# Designing a nanobody against a Psychrobacter phospholipid-binding protein

Target, the phospholipid-binding protein or possibly one domain of it: MAKKVPEGQQCLNYNGKSPATPSMTVSNIPTGAESLVFVYNDVSNKRMQHGGHGIVEFALPEGATSAEVPRVFGHTYEVPVGIEMVAEYRNRKGEAGGAYKPPCSGGKNHLYTVDVQAWQGDSVLAETTVEMGRY

Starting nanobody, numbered sequentially along its chain: QVQLQESGGGLVQAGGSLRLSCAASGSPVSELDVDWDRQAPGKQRELVATITEFDTIMYADSVKGRFTISRDNAKNTVYLQMNSLKPEDTAVYYCNAVEEEEDGILDIYWGQGTQVTVSS

A model of the two together, with the target as the first chain:
């Protein structure tokens, strides 16, 4: 059974209800990691791959082996304490910008993912891609 | 809290086989999406294979037909059977897991890696 984006977590244009990134807990963070980077994608849309839906960074306390990462709300530049926008989402002319663009295909069954990366300086120490679901 | 332990790496001649194990503790492996990825020196990490909690399986094109991912719920372990190994398969192999809680929180667990070296 294919995972679907939860109802209400799609973009406001398609009746989203305060859409936001999923809450995440990241465990077994490699020694030396300084931050977690979250790269949000629509992999069914070439223009929105590789962070087209936004890129944010979560600062890690020294020595952290796990992190609870808060939700980032869509359609706004406001981000939670501890999170910084690395790249705003790609938008069309006239569209308001922000840190995270929720799924917005209009129900065309696009696959949305987040790449979750642990960074030390310019090195990625760990990475996985998590399916957020289809919309 | 889920812990993942990779094992089964080692040195093997080209054309040989290895079986990697990803033993999970803290949660049933049947409730996890598990992937294997690998990183060769100086290269970016790349996805190798995925098995979801619903037994949906995907492979990178570079390993299709040579590698097989499987899950043994009784041993709480995911395996990567690697056949017809090539020197370019040399890398540290990592298993990683994702668990979705009933309230929609996504829990991500990273393994520590096991070295695979394929000699020509």
């Amino acid at each position: 059974m294919a995972k679907k984006v939860p109802e209400g977590q799609q973009c406001l244009n398609y009746n989203g209800k305060s859409p936001a990134t999923p809450s995440m807990t990241v465990s077994n963070i490699p020694t030396g990691a300084e931050s977690l980077v979250f790269v949000y994608n629509d992999v069914s849309n070439k223009r929105m791959q590789h962070g087209g839906h936004g890129i944010v960074e979560f600062a890690l306390p020294e020595g952290a082996t796990s992190a609870e990462v808060p939700r980032v709300f869509g359609h706004t530049y406001e981000v939670p304490v501890g999170i910084e926008m690395v790249a705003e989402y790609r938008n069309r002319k006239g569209e308001a910008g922000g840190a995270y663009k929720p799924p917005c295909s209009g129900g065309k069954n696009h696959l949305y993912t987040v790449d979750v990366q642990a960074w030390q300086g310019d090195s990625v120490l760990a990475e996985t891609t998590v399916e957020m679901g289809r919309y | 809290q889920v812990q993942l332990q990779e094992s089964g790496g080692g040195l093997v001649q080209a054309g040989g086989s290895l079986r990697l194990s990803c033993a999970a503790s803290g949660s049933p492996v049947s409730e996890l999406d598990v992937d294997w990825d690998r990183q060769a020196p100086g290269k970016q990490r790349e996805l190798v294979a995925t098995i979801t909690e619903f037994d949906t399986i995907m492979y990178a094109d570079s390993v299709k037909g040579r590698f097989t991912i499987s899950r043994d719920n009784a041993k709480n372990t995911v395996y990567l059977q690697m056949n017809s190994l090539k020197p370019e398969d040399t890398a540290v192999y990592y298993c990683n897991a994702v668990e979705e809680e009933e309230d929609g929180i996504l829990d991500i667990y990273w393994g520590q890696g096991t070295q695979v070296t394929v000699s020509s």

All structures and outcomes here are a model's predictions, plausible but untested by experiment.

## L106I and I108F

What happens when the binder's CDR3 takes isoleucine at 106 and phenylalanine at 108?

Result: The variant is much less likely to bind, by the model. Originally, L106 and I108 form backbone hydrogen bonds with target S23, T25 and S27, and the I108 side chain rests against target V26, V116 and V130. The variant has no reliable placement. The ring may be too bulky, but either change could be responsible.

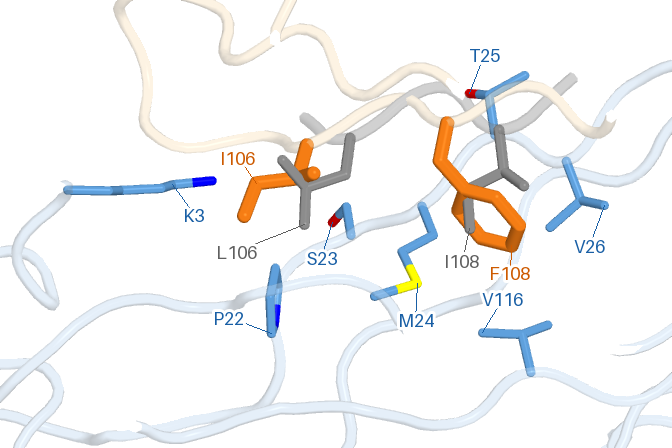
L106I and I108F near target P22 to V26 and V116, with old side chains gray, new ones orange and target residues blue. These views use one predicted model apiece and draw its polar contacts as dashes; the text follows the consensus of the predictions, so the two can differ.

## Y109L

Can leucine replace tyrosine at 109 in the starting CDR3?

Result: Binding is predicted to weaken. The tyrosine lies against target S27, while leucine touches both S27 and N28. These polar neighbours may suit a purely hydrocarbon side chain poorly.

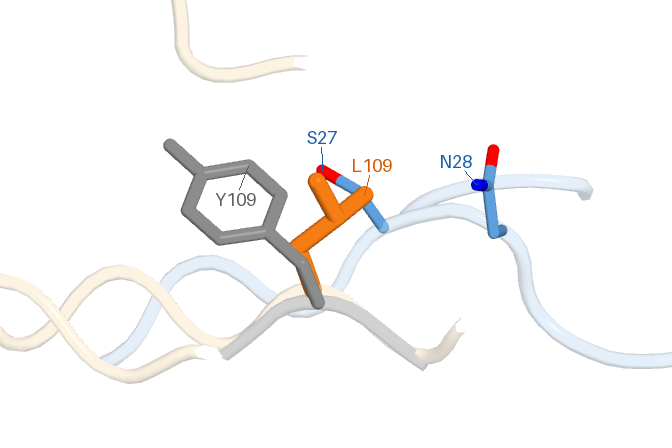
Y109L beside target S27 and N28.

## E100H

What if CDR3 trades its glutamate at 100 for histidine?

Result: This variant comes out far ahead in the prediction and becomes the best design so far. The glutamate formed a salt bridge with target K3. Histidine leans against that lysine and hydrogen-bonds to the backbone of target E131. Binder D33 and E53 now form salt bridges with K3, which plausibly helps outweigh D33's new proximity to the like-charged E131.

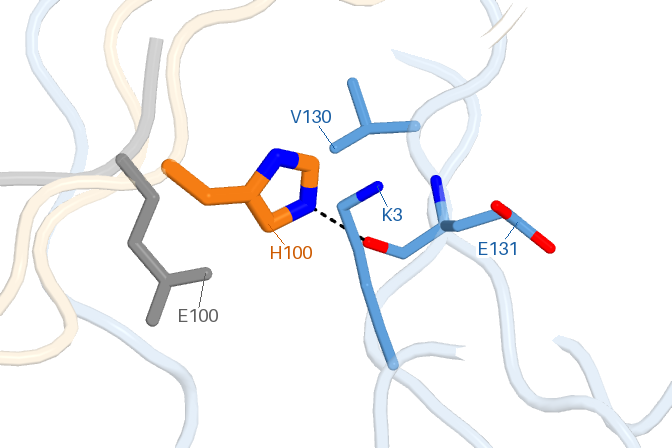
E100H with target K3, V130 and E131.

## F54Y

How does a hydroxyl on the CDR2 ring at 54 affect the E100H design?

Result: The prediction hardly moves, and F54 stays. Both rings contact target M1, and the hydroxyl finds no partner on the target.

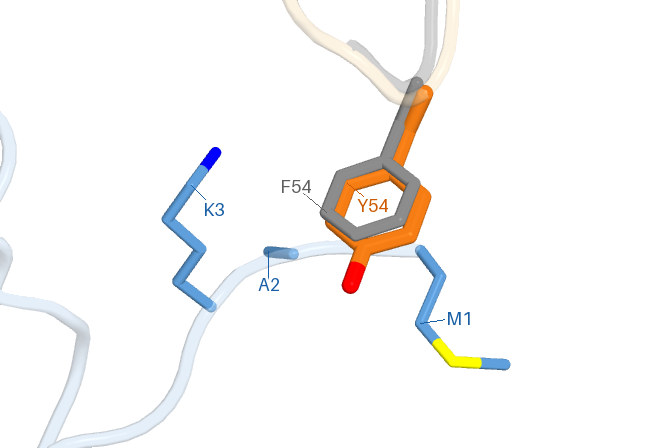
F54Y near target M1, A2 and K3.

## I105T and D107S

What follows from placing two small hydroxyl-bearing residues in CDR3?

Result: The pair is predicted to strengthen binding and joins E100H in the best design so far. I105 touched target S23, whereas threonine reaches M24 too. D107 only grazes target T25 in the E100H design, whereas serine hydrogen-bonds to it. Binder L106 and I108 lose contact with M24. Small polar groups may suit this stretch, though neither change can be credited separately.

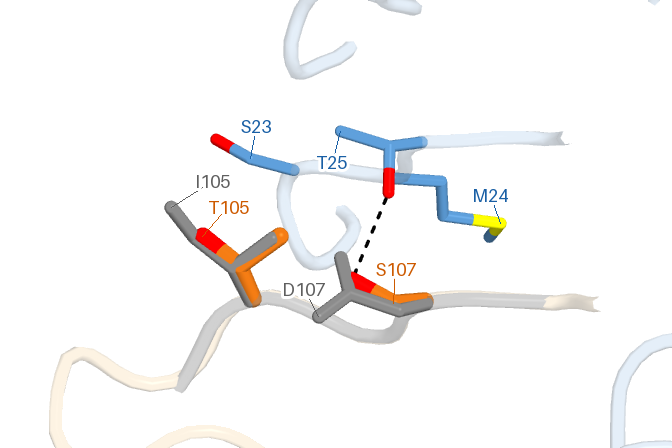
I105T and D107S along target S23, M24 and T25.

## L106N

What does a polar amide do at binder position 106?

Result: The model makes this variant less likely to bind than the best design so far. Asparagine keeps the backbone bonds and adds hydrogen bonds to target K3 and the S23 backbone, but gives up leucine's contact with P22. The binder also loses the E53 salt bridge to K3 and the H100 bond to target E131. The new bonds seem not to repay those losses.

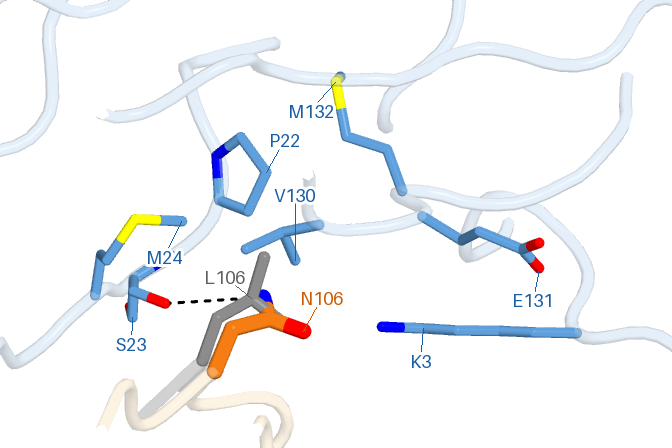
L106N among target K3, P22, S23 and V130.

## L106V

How does valine fare at the same position?

Result: It draws level in the prediction, so leucine remains. Valine keeps the backbone bonds and the contacts with target P22 and V130, and also touches M24. A smaller hydrophobic side chain appears sufficient.

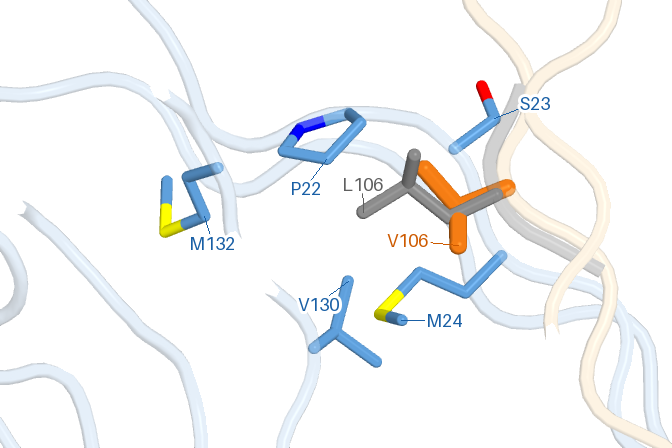
L106V near target P22, M24 and V130.

## S107D and I108V

What if binder position 107 returns to aspartate while 108 shrinks to valine?

Result: Predicted binding is about the same, and neither change is kept. Aspartate hydrogen-bonds to target T25 as serine does, so that bond does not require serine. Valine holds the backbone bonds and the contact with target V26, but no longer reaches V116 or V130. The contacts do not explain why this costs so little.

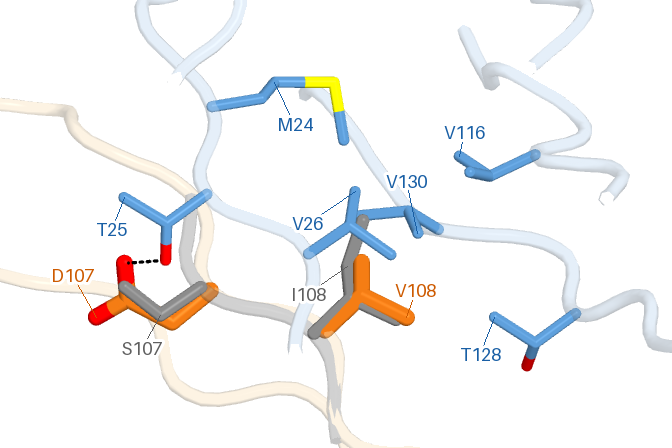
S107D and I108V with target T25, V26, V116 and V130.

## I108H

How does histidine do at binder position 108?

Result: The variant falls far behind in the prediction. Isoleucine sits among target V26, V116 and V130, but with histidine the model cannot settle on a binding arrangement. A rigid, polar ring probably fits badly among these valines.

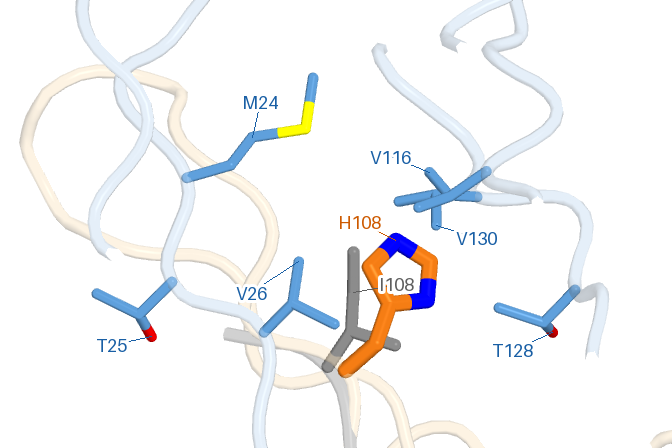
I108H laid onto the earlier design's pose, near target V26, V116 and V130.

## I108Y

And tyrosine in that place?

Result: By the model, binding becomes far less likely. Again, isoleucine's contacts give way to an uncertain placement. A large ring may crowd the site and disturb the backbone pairing with target T25 and S27.

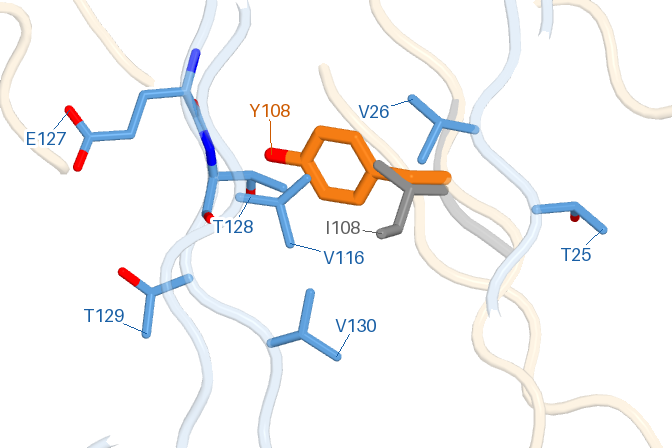
I108Y laid onto the earlier design's pose, near target V26, V116, T128 and V130.

## I108L

What about leucine, isoleucine's isomer, at 108?

Result: This variant is predicted to bind more tightly and becomes the best design so far. Leucine keeps the backbone bonds and the contact with target V116, exchanging V26 and V130 for T128. Neighbouring binder L106 leaves V130 and meets target M24 and M132. Branching one carbon farther from the backbone may let both side chains settle better.

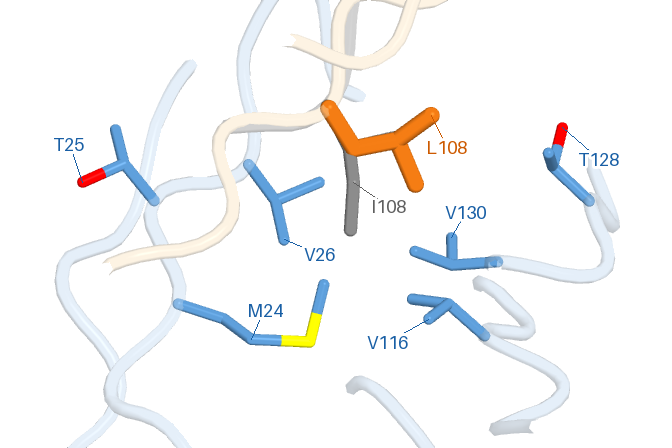
I108L among target V26, V116, T128 and V130.

## F54Y with L108 present

Does tyrosine at 54 act differently in this updated binder?

Result: The two designs are roughly tied in the prediction, and phenylalanine stays. Either ring touches target M1. Binder L108 gains contact with target V26 while L106 loses M132, with no evident net effect.

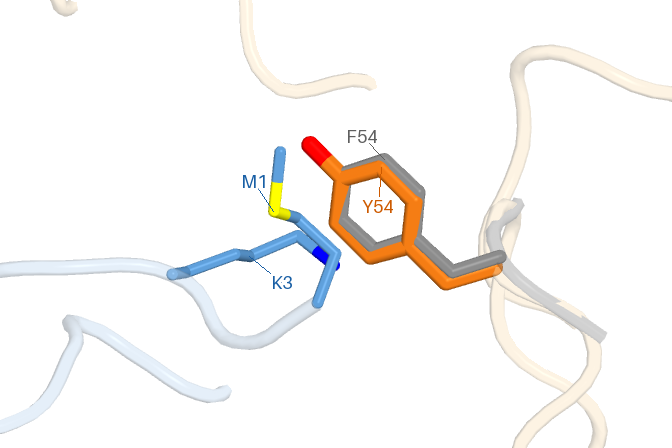
F54Y beside target M1 and K3.

## L106V with L108 present

How does valine at 106 fare in the binder carrying L108?

Result: Binding is predicted to be essentially unchanged, so L106 is retained. Valine preserves the backbone bonds and touches target P22 and M24 but misses M132, suggesting that this last contact matters little.

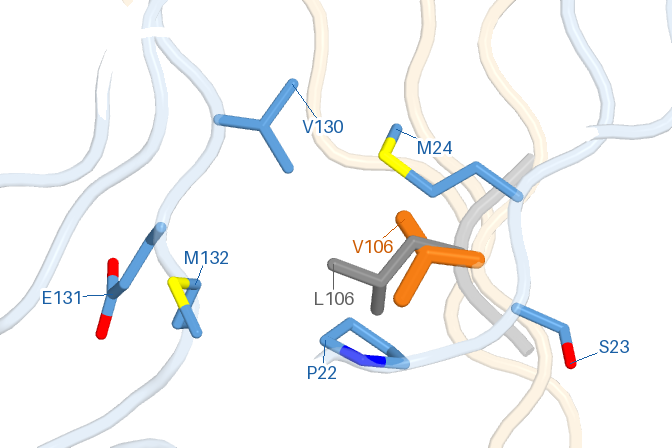
L106V with target P22, M24 and M132.

## V34M and L106V

What if that valine comes with methionine at 34 in CDR1?

Result: The model finds the variant about as likely to bind, and neither change is adopted. Position 34 makes no lasting contact with the target as either residue. V106 again loses target M132, while binder L108 picks up V26.

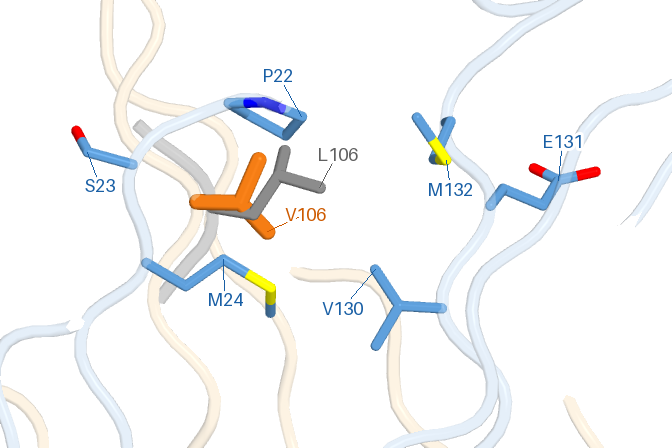
L106V near target P22, M24 and M132.

## Y109H

What does histidine do at binder position 109?

Result: It comes out even in the prediction, and tyrosine stays. Histidine replaces tyrosine's surface contact with target S27 with a hydrogen bond. Given the earlier leucine variant, this position may prefer a ring with some polarity.

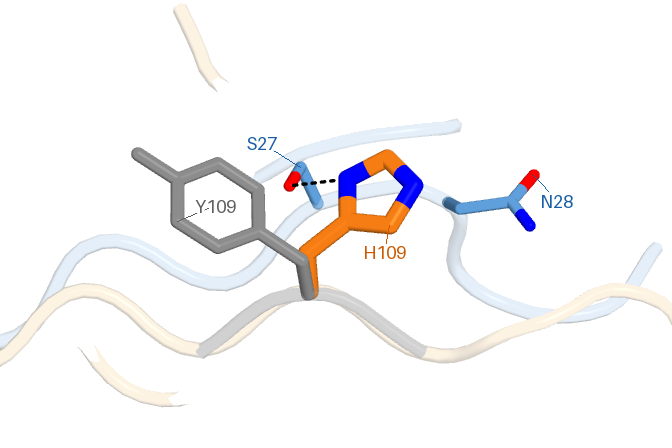
Y109H beside target S27 and N28.

## V34M and L108I

What happens when the binder combines methionine at 34 with a return to isoleucine at 108?

Result: The variant is predicted to bind more weakly and is set aside. M34 still has no stable target contact. Isoleucine adds target M24, V26 and V130 to leucine's contacts, but binder W110 loses its contact and hydrogen bond with target T128, which bonds to binder D35 instead. The earlier variants point to position 108 as the likely cause, so touching more residues need not mean fitting better.

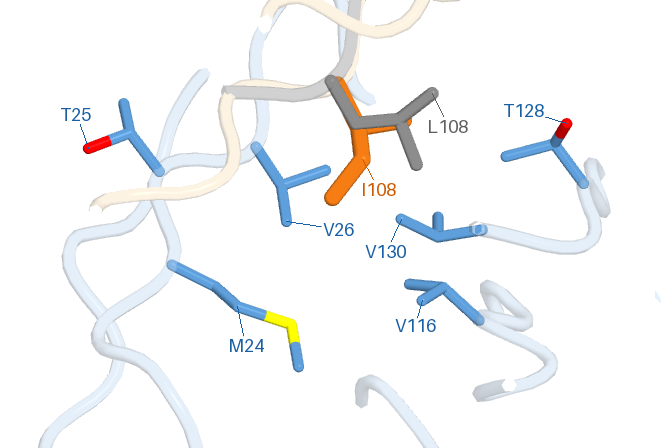
L108I among target M24, V26, V116, T128 and V130.

## D35A and L108F

What comes of alanine at 35 in CDR1 together with phenylalanine at 108?

Result: The pair is predicted to weaken binding greatly and is not kept. Position 35 only brushes target T128, before and after. Phenylalanine adds contacts with target V26 and V130, but the binder shifts and the backbone bonding at 108 moves from T25 and S27 to S27 and N28. Despite new bonds elsewhere, both salt bridges to target K3 and the H100 bond to target E131 disappear. The ring is the likelier cause, judging by the other rings at 108, though D35A is never tested alone.

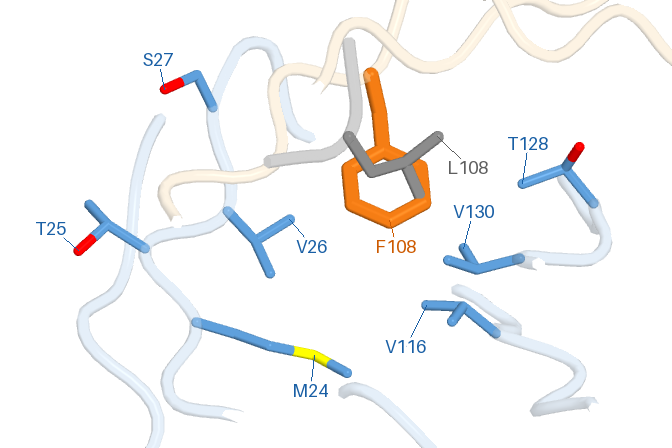
L108F with target T25, V26, S27, V116, T128 and V130.

## What the predictions favor

The best design overall carries E100H, I105T, D107S and I108L. The model is confident in its interface and finds it far more likely to bind than the starting nanobody.

Final sequence: QVQLQESGGGLVQAGGSLRLSCAASGSPVSELDVDWDRQAPGKQRELVATITEFDTIMYADSVKGRFTISRDNAKNTVYLQMNSLKPEDTAVYYCNAVEHEEDGTLSLYWGQGTQVTVSS

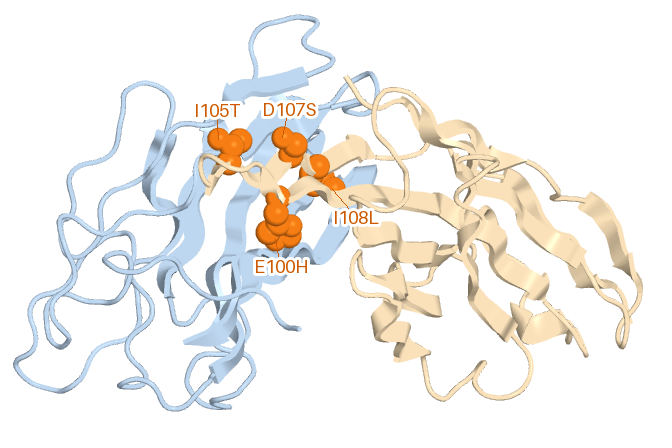
The final complex, with the target pale blue, the binder pale orange and side chains that differ from the start as orange spheres.

The predictions favor a CDR3 whose backbone, at 106 and 108, pairs with target S23, T25 and S27. Position 108 needs an aliphatic side chain, with leucine against target V116 and T128 doing best. Position 106 takes leucine or valine against target P22 and M24. Beside them, the binder's framework W110, never varied, covers a broad, largely hydrophobic patch including target V26, I29, P30, L36 and V116.

Around this core, the model prefers histidine at 100, bonded to the backbone of target E131, with acidic binder residues 33 and 53 meeting target K3. Threonine at 105 and serine at 107 help as a pair. Position 109 accepts tyrosine or histidine, and 54 phenylalanine or tyrosine.

The predictions argue against asparagine at 106, leucine at 109 and, above all, a ring at 108.